The target is a 4'-phosphopantetheinyl transferase superfamily protein from Brevibacterium antiquum, possibly a single domain: MLNAADQPILTGAAREPLWSQGFLGSITHSRGWCKVAVAQEGVLDYLGIDVEVAALIPENVARTIHSPDELRNAADQVQLADLTSVVIFSAKESVFKAYFQATTIKLAFSQIHMTLDGDGSFWASLAHSDLPSRFSSIAGAWTISEGYVMTAAFQLKS

The starting design is an 85-residue minibinder: MKYHLLLIRRKGGKVVFHAAETDDERVAELLLSAFRRIAASDDDDFDIEDLGFSPEEIRALRKHMSKNPDAFARLFSRLFRRFAR

A model of the two together, with the target as the first chain:
Amino acid sequence: MLNAADQPILTGAAREPLWSQGFLGSITHSRGWCKVAVAQEGVLDYLGIDVEVAALIPENVARTIHSPDELRNAADQVQLADLTSVVIFSAKESVFKAYFQATTIKLAFSQIHMTLDGDGSFWASLAHSDLPSRFSSIAGAWTISEGYVMTAAFQLKS
Amino acid sequence: MKYHLLLIRRKGGKVVFHAAETDDERVAELLLSAFRRIAASDDDDFDIEDLGFSPEEIRALRKHMSKNPDAFARLFSRLFRRFAR
Repeated sequence: MLNAADQPILTGAAREPLWSQGFLGSITHSRGWCKVAVAQEGVLDYLGIDVEVAALIPENVARTIHSPDELRNAADQVQLADLTSVVIFSAKESVFKAYFQATTIKLAFSQIHMTLDGDGSFWASLAHSDLPSRFSSIAGAWTISEGYVMTAAFQLKS
Repeated sequence: MKYHLLLIRRKGGKVVFHAAETDDERVAELLLSAFRRIAASDDDDFDIEDLGFSPEEIRALRKHMSKNPDAFARLFSRLFRRFAR
């Protein structure tokens, strides 16, 4: 997941990699903000973050993000009306980032089966049979605050 | 541009969260460099004081830390407690 506008601030003029061995990191931005999370590798199994404007996603774009069943099941749980699709989108972005950091494999949206819970958690599963064990079920959190959807895929290392 | 930085690490056997925010890119880069070095350390007691900054520099960096953490930092703090407990 590369966005030229997301990288120059923290890579600086030296173009240093944001992440090195020994820790996990994730970066995201929205209009006017840049958010970075850094974690010791021995503390979390994975880390991915995302922030999106809390806005309606057009139906033709939403169909590329989730199945009708994913949307229906999420809408039943979270009572977010028109915002359900952007929460699913952001949660899948967080999962993508966490998985890419560990594997360098770029997941498609259709390979991520997202389940949202009204308590601000989510669970995701990947359509792949040879996943590393820590990715057999991907846990995370979501919230909506100040006009933004904020999500994170993370779990305490057992 | 406002920068929000979060460090999640172990200290004294416990998981702790350090949050910082600034609108100064140079301060943000310095804080991130410090957070990366602390996160990469094998030493639970390794902290900003161990990075070779002067006492004035440490005080200045800490002024950007642990203020009123934003909703994003609180997301980790609240949900981490739920999953860990």

The binder's first strand pairs with the target's backbone from Gly32 to Gln40. Its third helix covers a greasy target surface including Ile49, Ala141, Met150 and Phe154, while its first helix reaches Leu10 and Phe23.

Every structure and outcome here is computed, not measured. Each mutant is compared with the working design, the best so far. Replaced residues always belong to the binder, and the partners they touch to the target.

## Mutant 1

We begin with H4M, A71S, R82H and F83S. His4 hydrogen-bonds to Lys35, Arg82 salt-bridges Asp119, Phe83 meets Phe154, and Ala71 only grazes the target. According to the prediction, this mutant binds about as well as the working design, which stays. The pose shifts and those bonds disappear, but Ser71 bonds to Ser145 and His82 reaches Leu156, perhaps compensating.

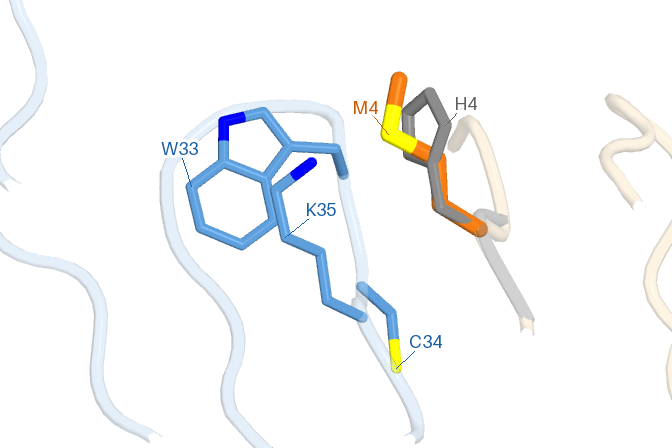
H4M beside target Trp33, Cys34 and Lys35, with the old side chain gray, the new one orange and the target blue. Here and below, any dashes link polar atoms that lie close in one sampled model; a bond that most other predictions lack is treated as absent in the text.

## Mutant 2

Next come R36V, F72Y, R82H and F83Y. Arg36 rests on Phe23 and Phe72 on Lys35, Ile49 and Met150, while Arg82 and Phe83 hold Asp119 and Phe154. These replacements should leave binding about the same, and are not kept. Tyr72 adds a hydrogen bond to Thr151's backbone, possibly offsetting the lost salt bridge.

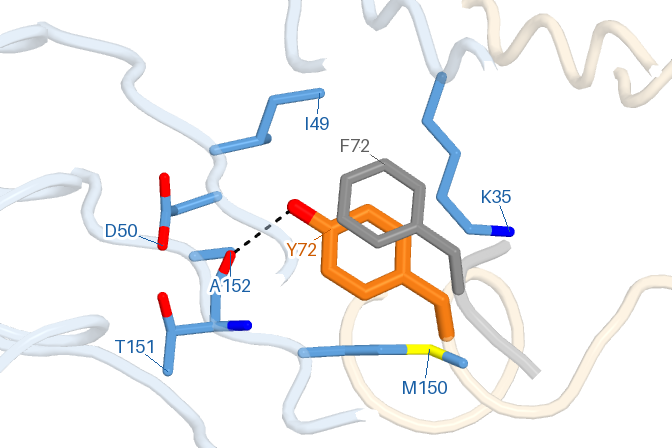
F72Y with target Lys35, Ile49, Met150 and Thr151.

## Mutant 3

This mutant combines Y3F, R10M, S41A and R82Y. Tyr3 touches Cys34, Arg10 and Ser41 hydrogen-bond to Gln40, and Arg82 pairs with Asp119. It shows reduced predicted binding. Phe3 and Met10 gain greasy contacts, but positions 41 and 82 lose their polar ones, which may matter more.

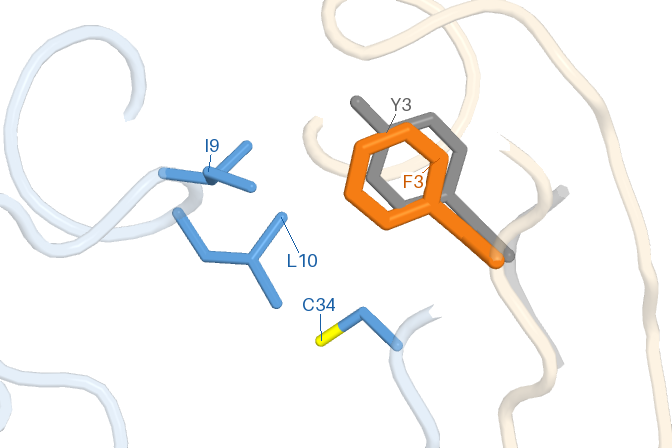
Y3F near target Ile9, Leu10 and Cys34.

## Mutant 4

Here the replacements are R9F, I38V and F80M. Arg9 lies against Gln40, Ile38 brushes it, and Phe80 covers Phe154 and Leu156. The mutant behaves as a weaker binder in the model. Met80 additionally reaches Leu44, but binder Ala39 and Ser41 release Gln40, suggesting a looser first helix.

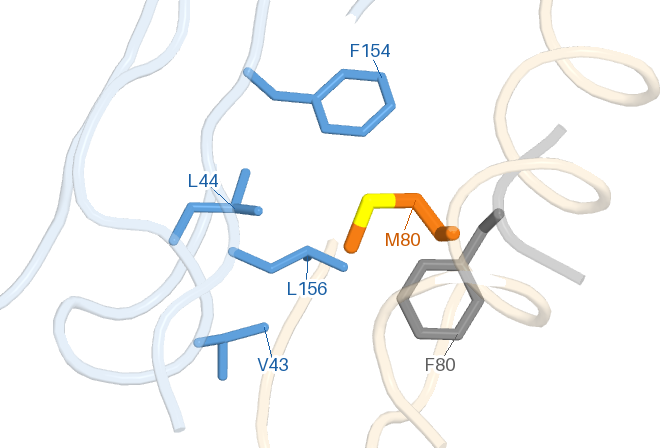
F80M with target Leu44, Phe154 and Leu156.

## Mutant 5

Now consider H4E, L6V, R36Y and F80Y. His4 bonds to Lys35, Leu6 touches Ala37, Arg36 meets Phe23, and Phe80 covers Phe154 and Leu156. Predicted binding improves, and all four enter the working design.

Glu4 forms a salt bridge with Lys35, and Tyr36 hydrogen-bonds to Ser20's backbone while keeping Phe23. These gains plausibly outweigh the packing that Val6 and Tyr80 give up, though no single replacement can claim the credit.

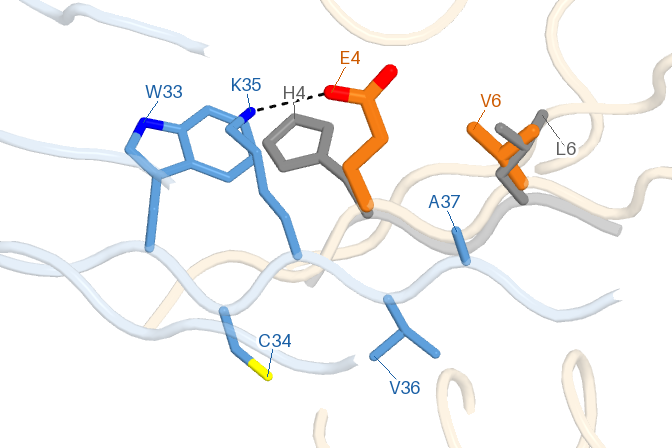
H4E and L6V along target Trp33 to Ala37.

## Mutant 6

Y3L, E21L and E29D come next. Tyr3 touches Leu10 and Cys34, Glu29 also touches Leu10, and Glu21 skims Trp33. The prediction puts this mutant below the working design. Leu21 settles against Trp33, but the shorter Leu3 and Asp29 both lose Leu10, a possible cause.

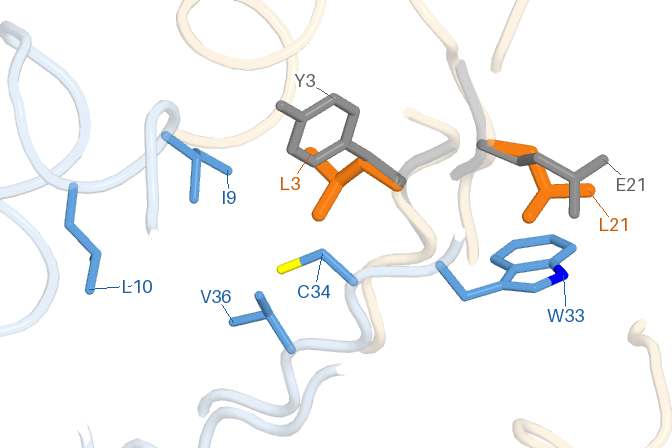
Y3L and E21L near target Leu10, Trp33 and Cys34.

## Mutant 7

This set is R9N, E29A, A71I and R78Y. Glu29 leans on Leu10 and Arg78 bonds to Trp142's backbone, while Arg9 and Ala71 make only glancing contact. The replacements should make binding much weaker. No reliable pose emerges, so contacts cannot tell us why.

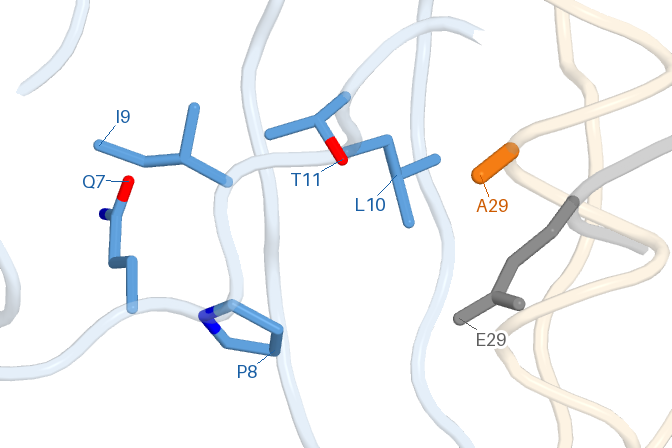
E29A by target Pro8, Ile9 and Leu10.

## Mutant 8

Take M1Y, Y3E, A71K and F76M. Met1 spans Gly32 to Cys34, Tyr3 meets Leu10 and Cys34, Ala71 sits near Ser145, and Phe76 touches Ala37, Ile49, Ala152 and Phe154. Modelled binding is sharply reduced. Tyr1 and Glu3 retain only Cys34, and Met76 loses Ala37 and Ile49. Thinner packing at the strand's start may contribute.

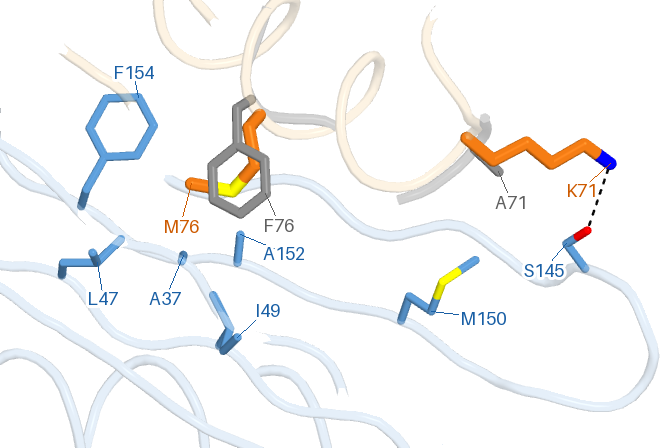
F76M and A71K with target Ile49, Ser145, Ala152 and Phe154.

## Mutant 9

The replacements are L5I, R9K, R10K and A71R. Leu5 rests on Val36, Arg10's backbone bonds to Gln40, and Arg9 and Ala71 hardly engage. This mutant is predicted to be a far poorer binder. Ile5 nearly loses Val36, but the contacts hardly explain so large a drop. Position 71 may have little room: isoleucine, lysine and arginine all accompany steep declines, unlike small serine.

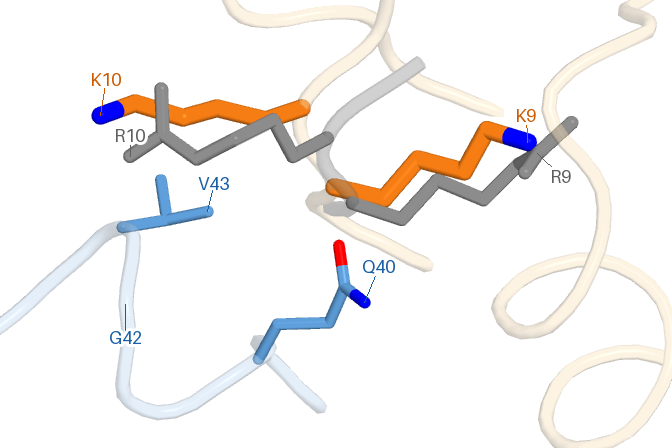
R10K and R9K beside target Gln40, Gly42 and Val43.

## Mutant 10

Next are I8F, R10Y, E25Y and R78N. Ile8 touches Ala39, Arg10 bonds to Gln40, Glu25 grazes Leu10, and Arg78 bonds to Trp142's backbone. Computed binding falls. Tyr10 gains Gly42 and Val43, but Asn78 has no lasting contact, probably because it lacks arginine's reach.

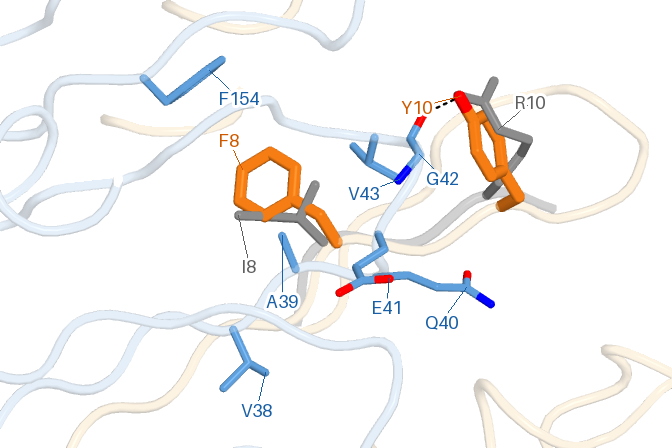
I8F and R10Y along target Val38 to Val43.

## Mutant 11

This mutant carries E4Q, F35Y, F76Y and Y80W. Glu4 pairs with Lys35, Phe35 brushes Val38, Phe76 sits against Ile49 and Phe154, and Tyr80 touches Leu156. According to the prediction, it binds far worse than the working design. Gln4 trades the salt bridge for a hydrogen bond, and Tyr76 loses Phe154. Trp80 touches more, but together the larger rings may crowd this greasy surface.

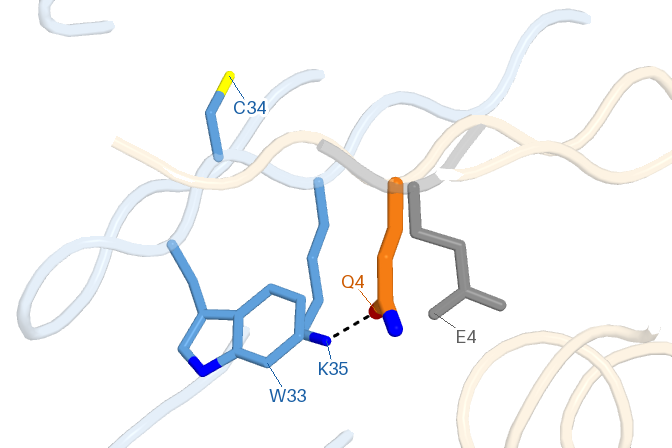
E4Q with target Trp33, Cys34 and Lys35.

## Mutant 12

Here we have Y3F, R10Y and R82Q. Tyr3 touches Leu10 and Cys34, Arg10 bonds to Gln40, and Arg82 holds Asp119 and Ser121. Adding these should weaken binding. Phe3 and Tyr10 keep their partners, while Gln82 lets go. That may contribute, although earlier mutants lose the same salt bridge without a net penalty.

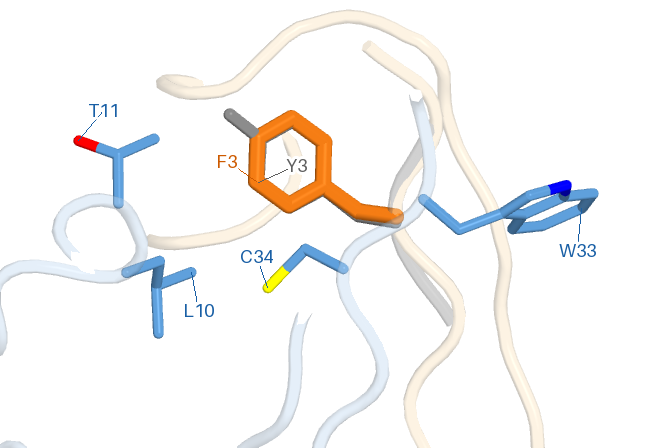
Y3F beside target Leu10, Trp33 and Cys34.

## Mutant 13

E25D, E57R, F76Y and R78F arrive together. Both glutamates only skim the target, Phe76 lies on the greasy surface, and Arg78 bonds to Trp142's backbone. The mutant shows lower predicted binding. Tyr76 keeps its neighbors but brings a hydroxyl among nonpolar groups, and Phe78's ring cannot donate a hydrogen bond. Either could be costly.

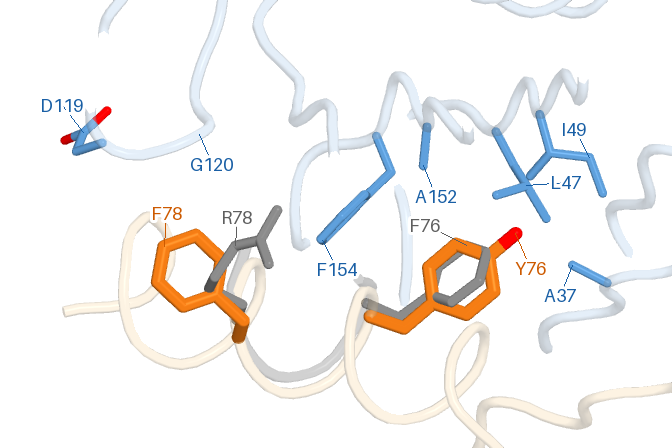
F76Y and R78F with target Ile49, Asp119, Gly120 and Phe154.

## Mutant 14

Now come E57M, L75F and A84V. Leu75 nestles against Ala141 to Thr143 and Met150 to Ala152, while the other two are peripheral. The mutant behaves as a poorer binder in the model. Phe75 keeps the same partners, yet binder Phe72, Phe76 and Arg78 each lose one, as if the larger ring nudges the helix.

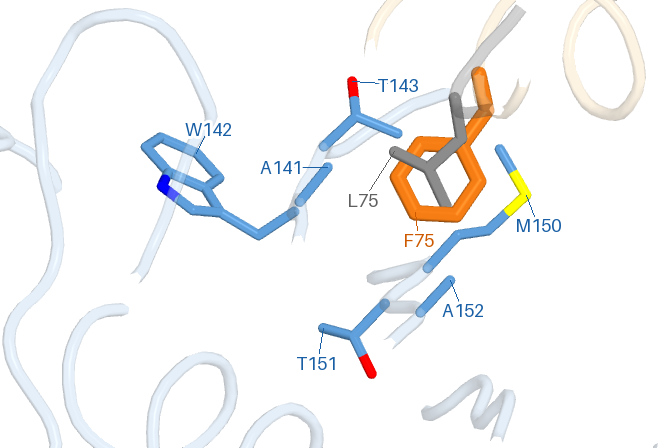
L75F against target Ala141, Thr143, Met150 and Ala152.

## Mutant 15

This combination is K2R, I8F and F72M. Lys2 touches Trp33, Ile8 touches Ala39, and Phe72 meets Lys35, Ile49 and Met150. Predicted binding declines. Strand pairing survives, but Met72 loses Ile49, suggesting that a ring fills this spot better.

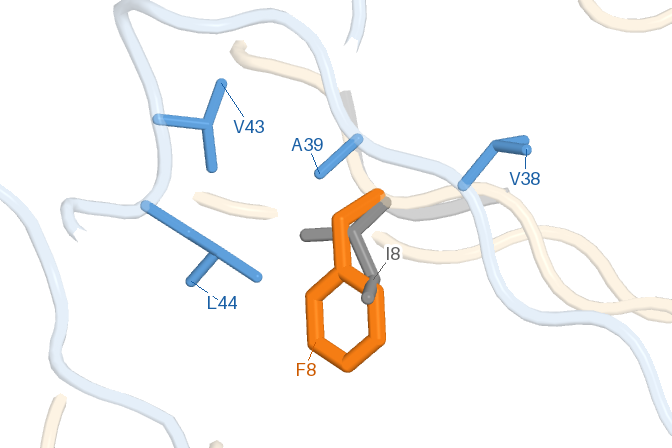
I8F near target Val38, Ala39 and Val43.

## Mutant 16

The replacements here are E29N, F76L and F83L. Glu29 touches Leu10, Phe76 meets Ala37, Ile49, Ala152 and Phe154, and Phe83 touches Ala139. The prediction has this mutant binding better, so it becomes the working design.

Asn29 hydrogen-bonds to Leu10's backbone and reaches Pro8. Leu76 only brushes its old partners, but Leu83 meets Phe154 and Leu156, and binder Leu79 and Tyr80 gain packing. The leucines may let the helix settle, though their effect cannot be separated from Asn29's.

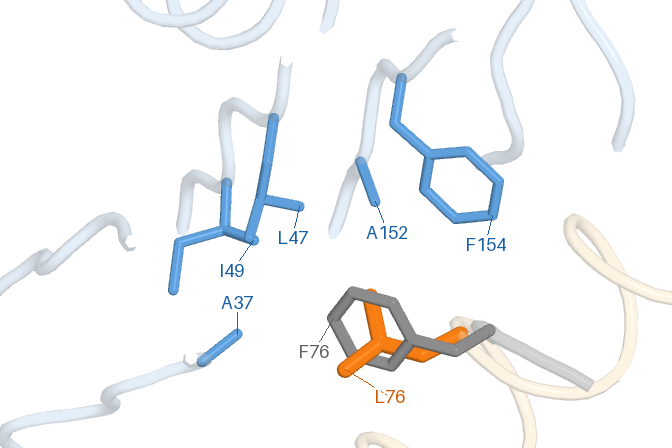
F76L with target Ala37, Ile49, Ala152 and Phe154.

## Mutant 17

Next come R10H, F35L, R82I and L83I. Arg10 bonds to Gln40 and Gly42, Phe35 brushes Val38, Arg82 now bonds to Gly140's backbone, and Leu83 covers Phe154 and Leu156. Binding should be weaker with these replacements. His10 and Ile83 preserve their contacts, but Ile82 cannot supply the hydrogen bond, a plausible cost.

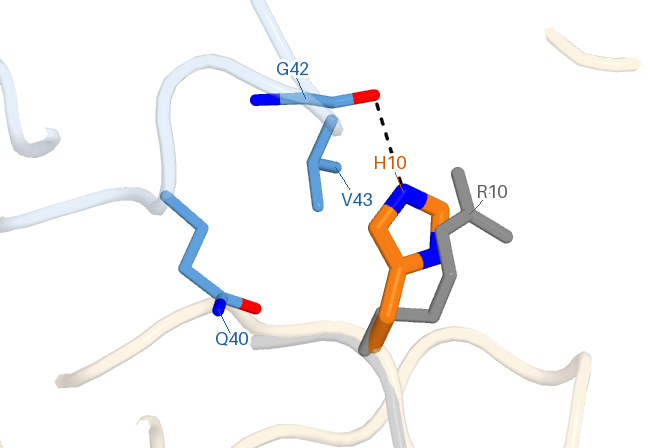
R10H beside target Gln40, Gly42 and Val43.

## Mutant 18

This mutant combines L7E, E21Q, R78M and L83E. Leu7 rests on Val38, Glu21 skims Trp33, Arg78 bonds to the Gly120 and Trp142 backbones, and Leu83 covers Phe154 and Leu156. It shows greatly reduced predicted binding. Met78 loses both bonds, and Glu7 and Glu83 press charges against greasy partners, probably shedding water at a cost.

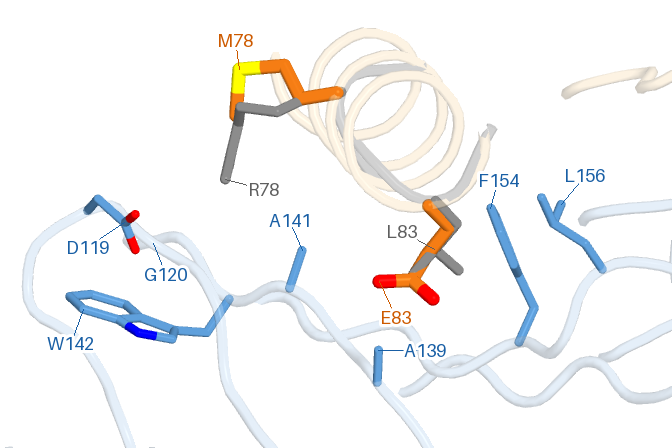
L83E and R78M with target Gly120, Trp142, Phe154 and Leu156.

## What this target wants

The best design is mutant 16, carrying H4E, L6V, E29N, R36Y, F76L, F80Y and F83L: MKYELVLIRRKGGKVVFHAAETDDERVANLLLSAFYRIAASDDDDFDIEDLGFSPEEIRALRKHMSKNPDAFARLLSRLYRRLAR

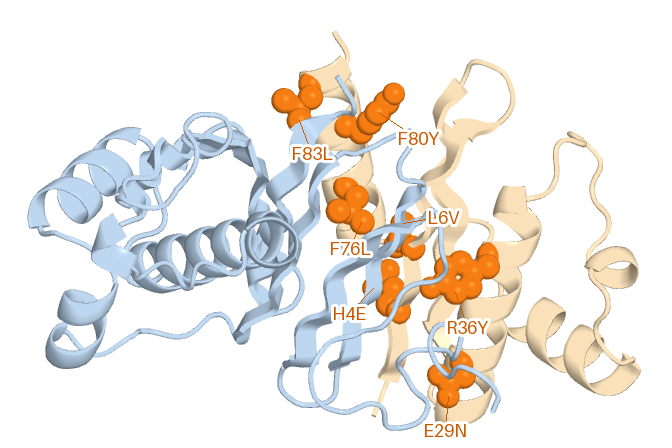
The final complex, with the target pale blue, the binder pale orange and side chains that differ from the start as orange spheres.

The predictions favor a binder strand paired with target Gly32 to Gln40 through positions 2, 4, 6, 8 and 10. Along it, they favor glutamate at 4 opposite target Lys35, tyrosine at 3, and leucines at 5 and 7 against target Val36 and Val38. On the first helix, binder Asn29 and Tyr36 combine packing with hydrogen bonds to the target's backbone.

The third helix does best with moderately sized greasy residues: leucines at 75, 76, 79 and 83, alongside rings at 72 and 80. Binder Arg78 and Arg82 reach exposed target backbone, and every mutant replacing Arg78 fares worse.

The predictions argue against bulk at 71, larger rings at 75, 76 or 80, and charges facing the greasy surfaces. Extra contacts alone are a poor guide, as position 10 repeatedly shows. Because replacements always come in groups, each preference remains an inference.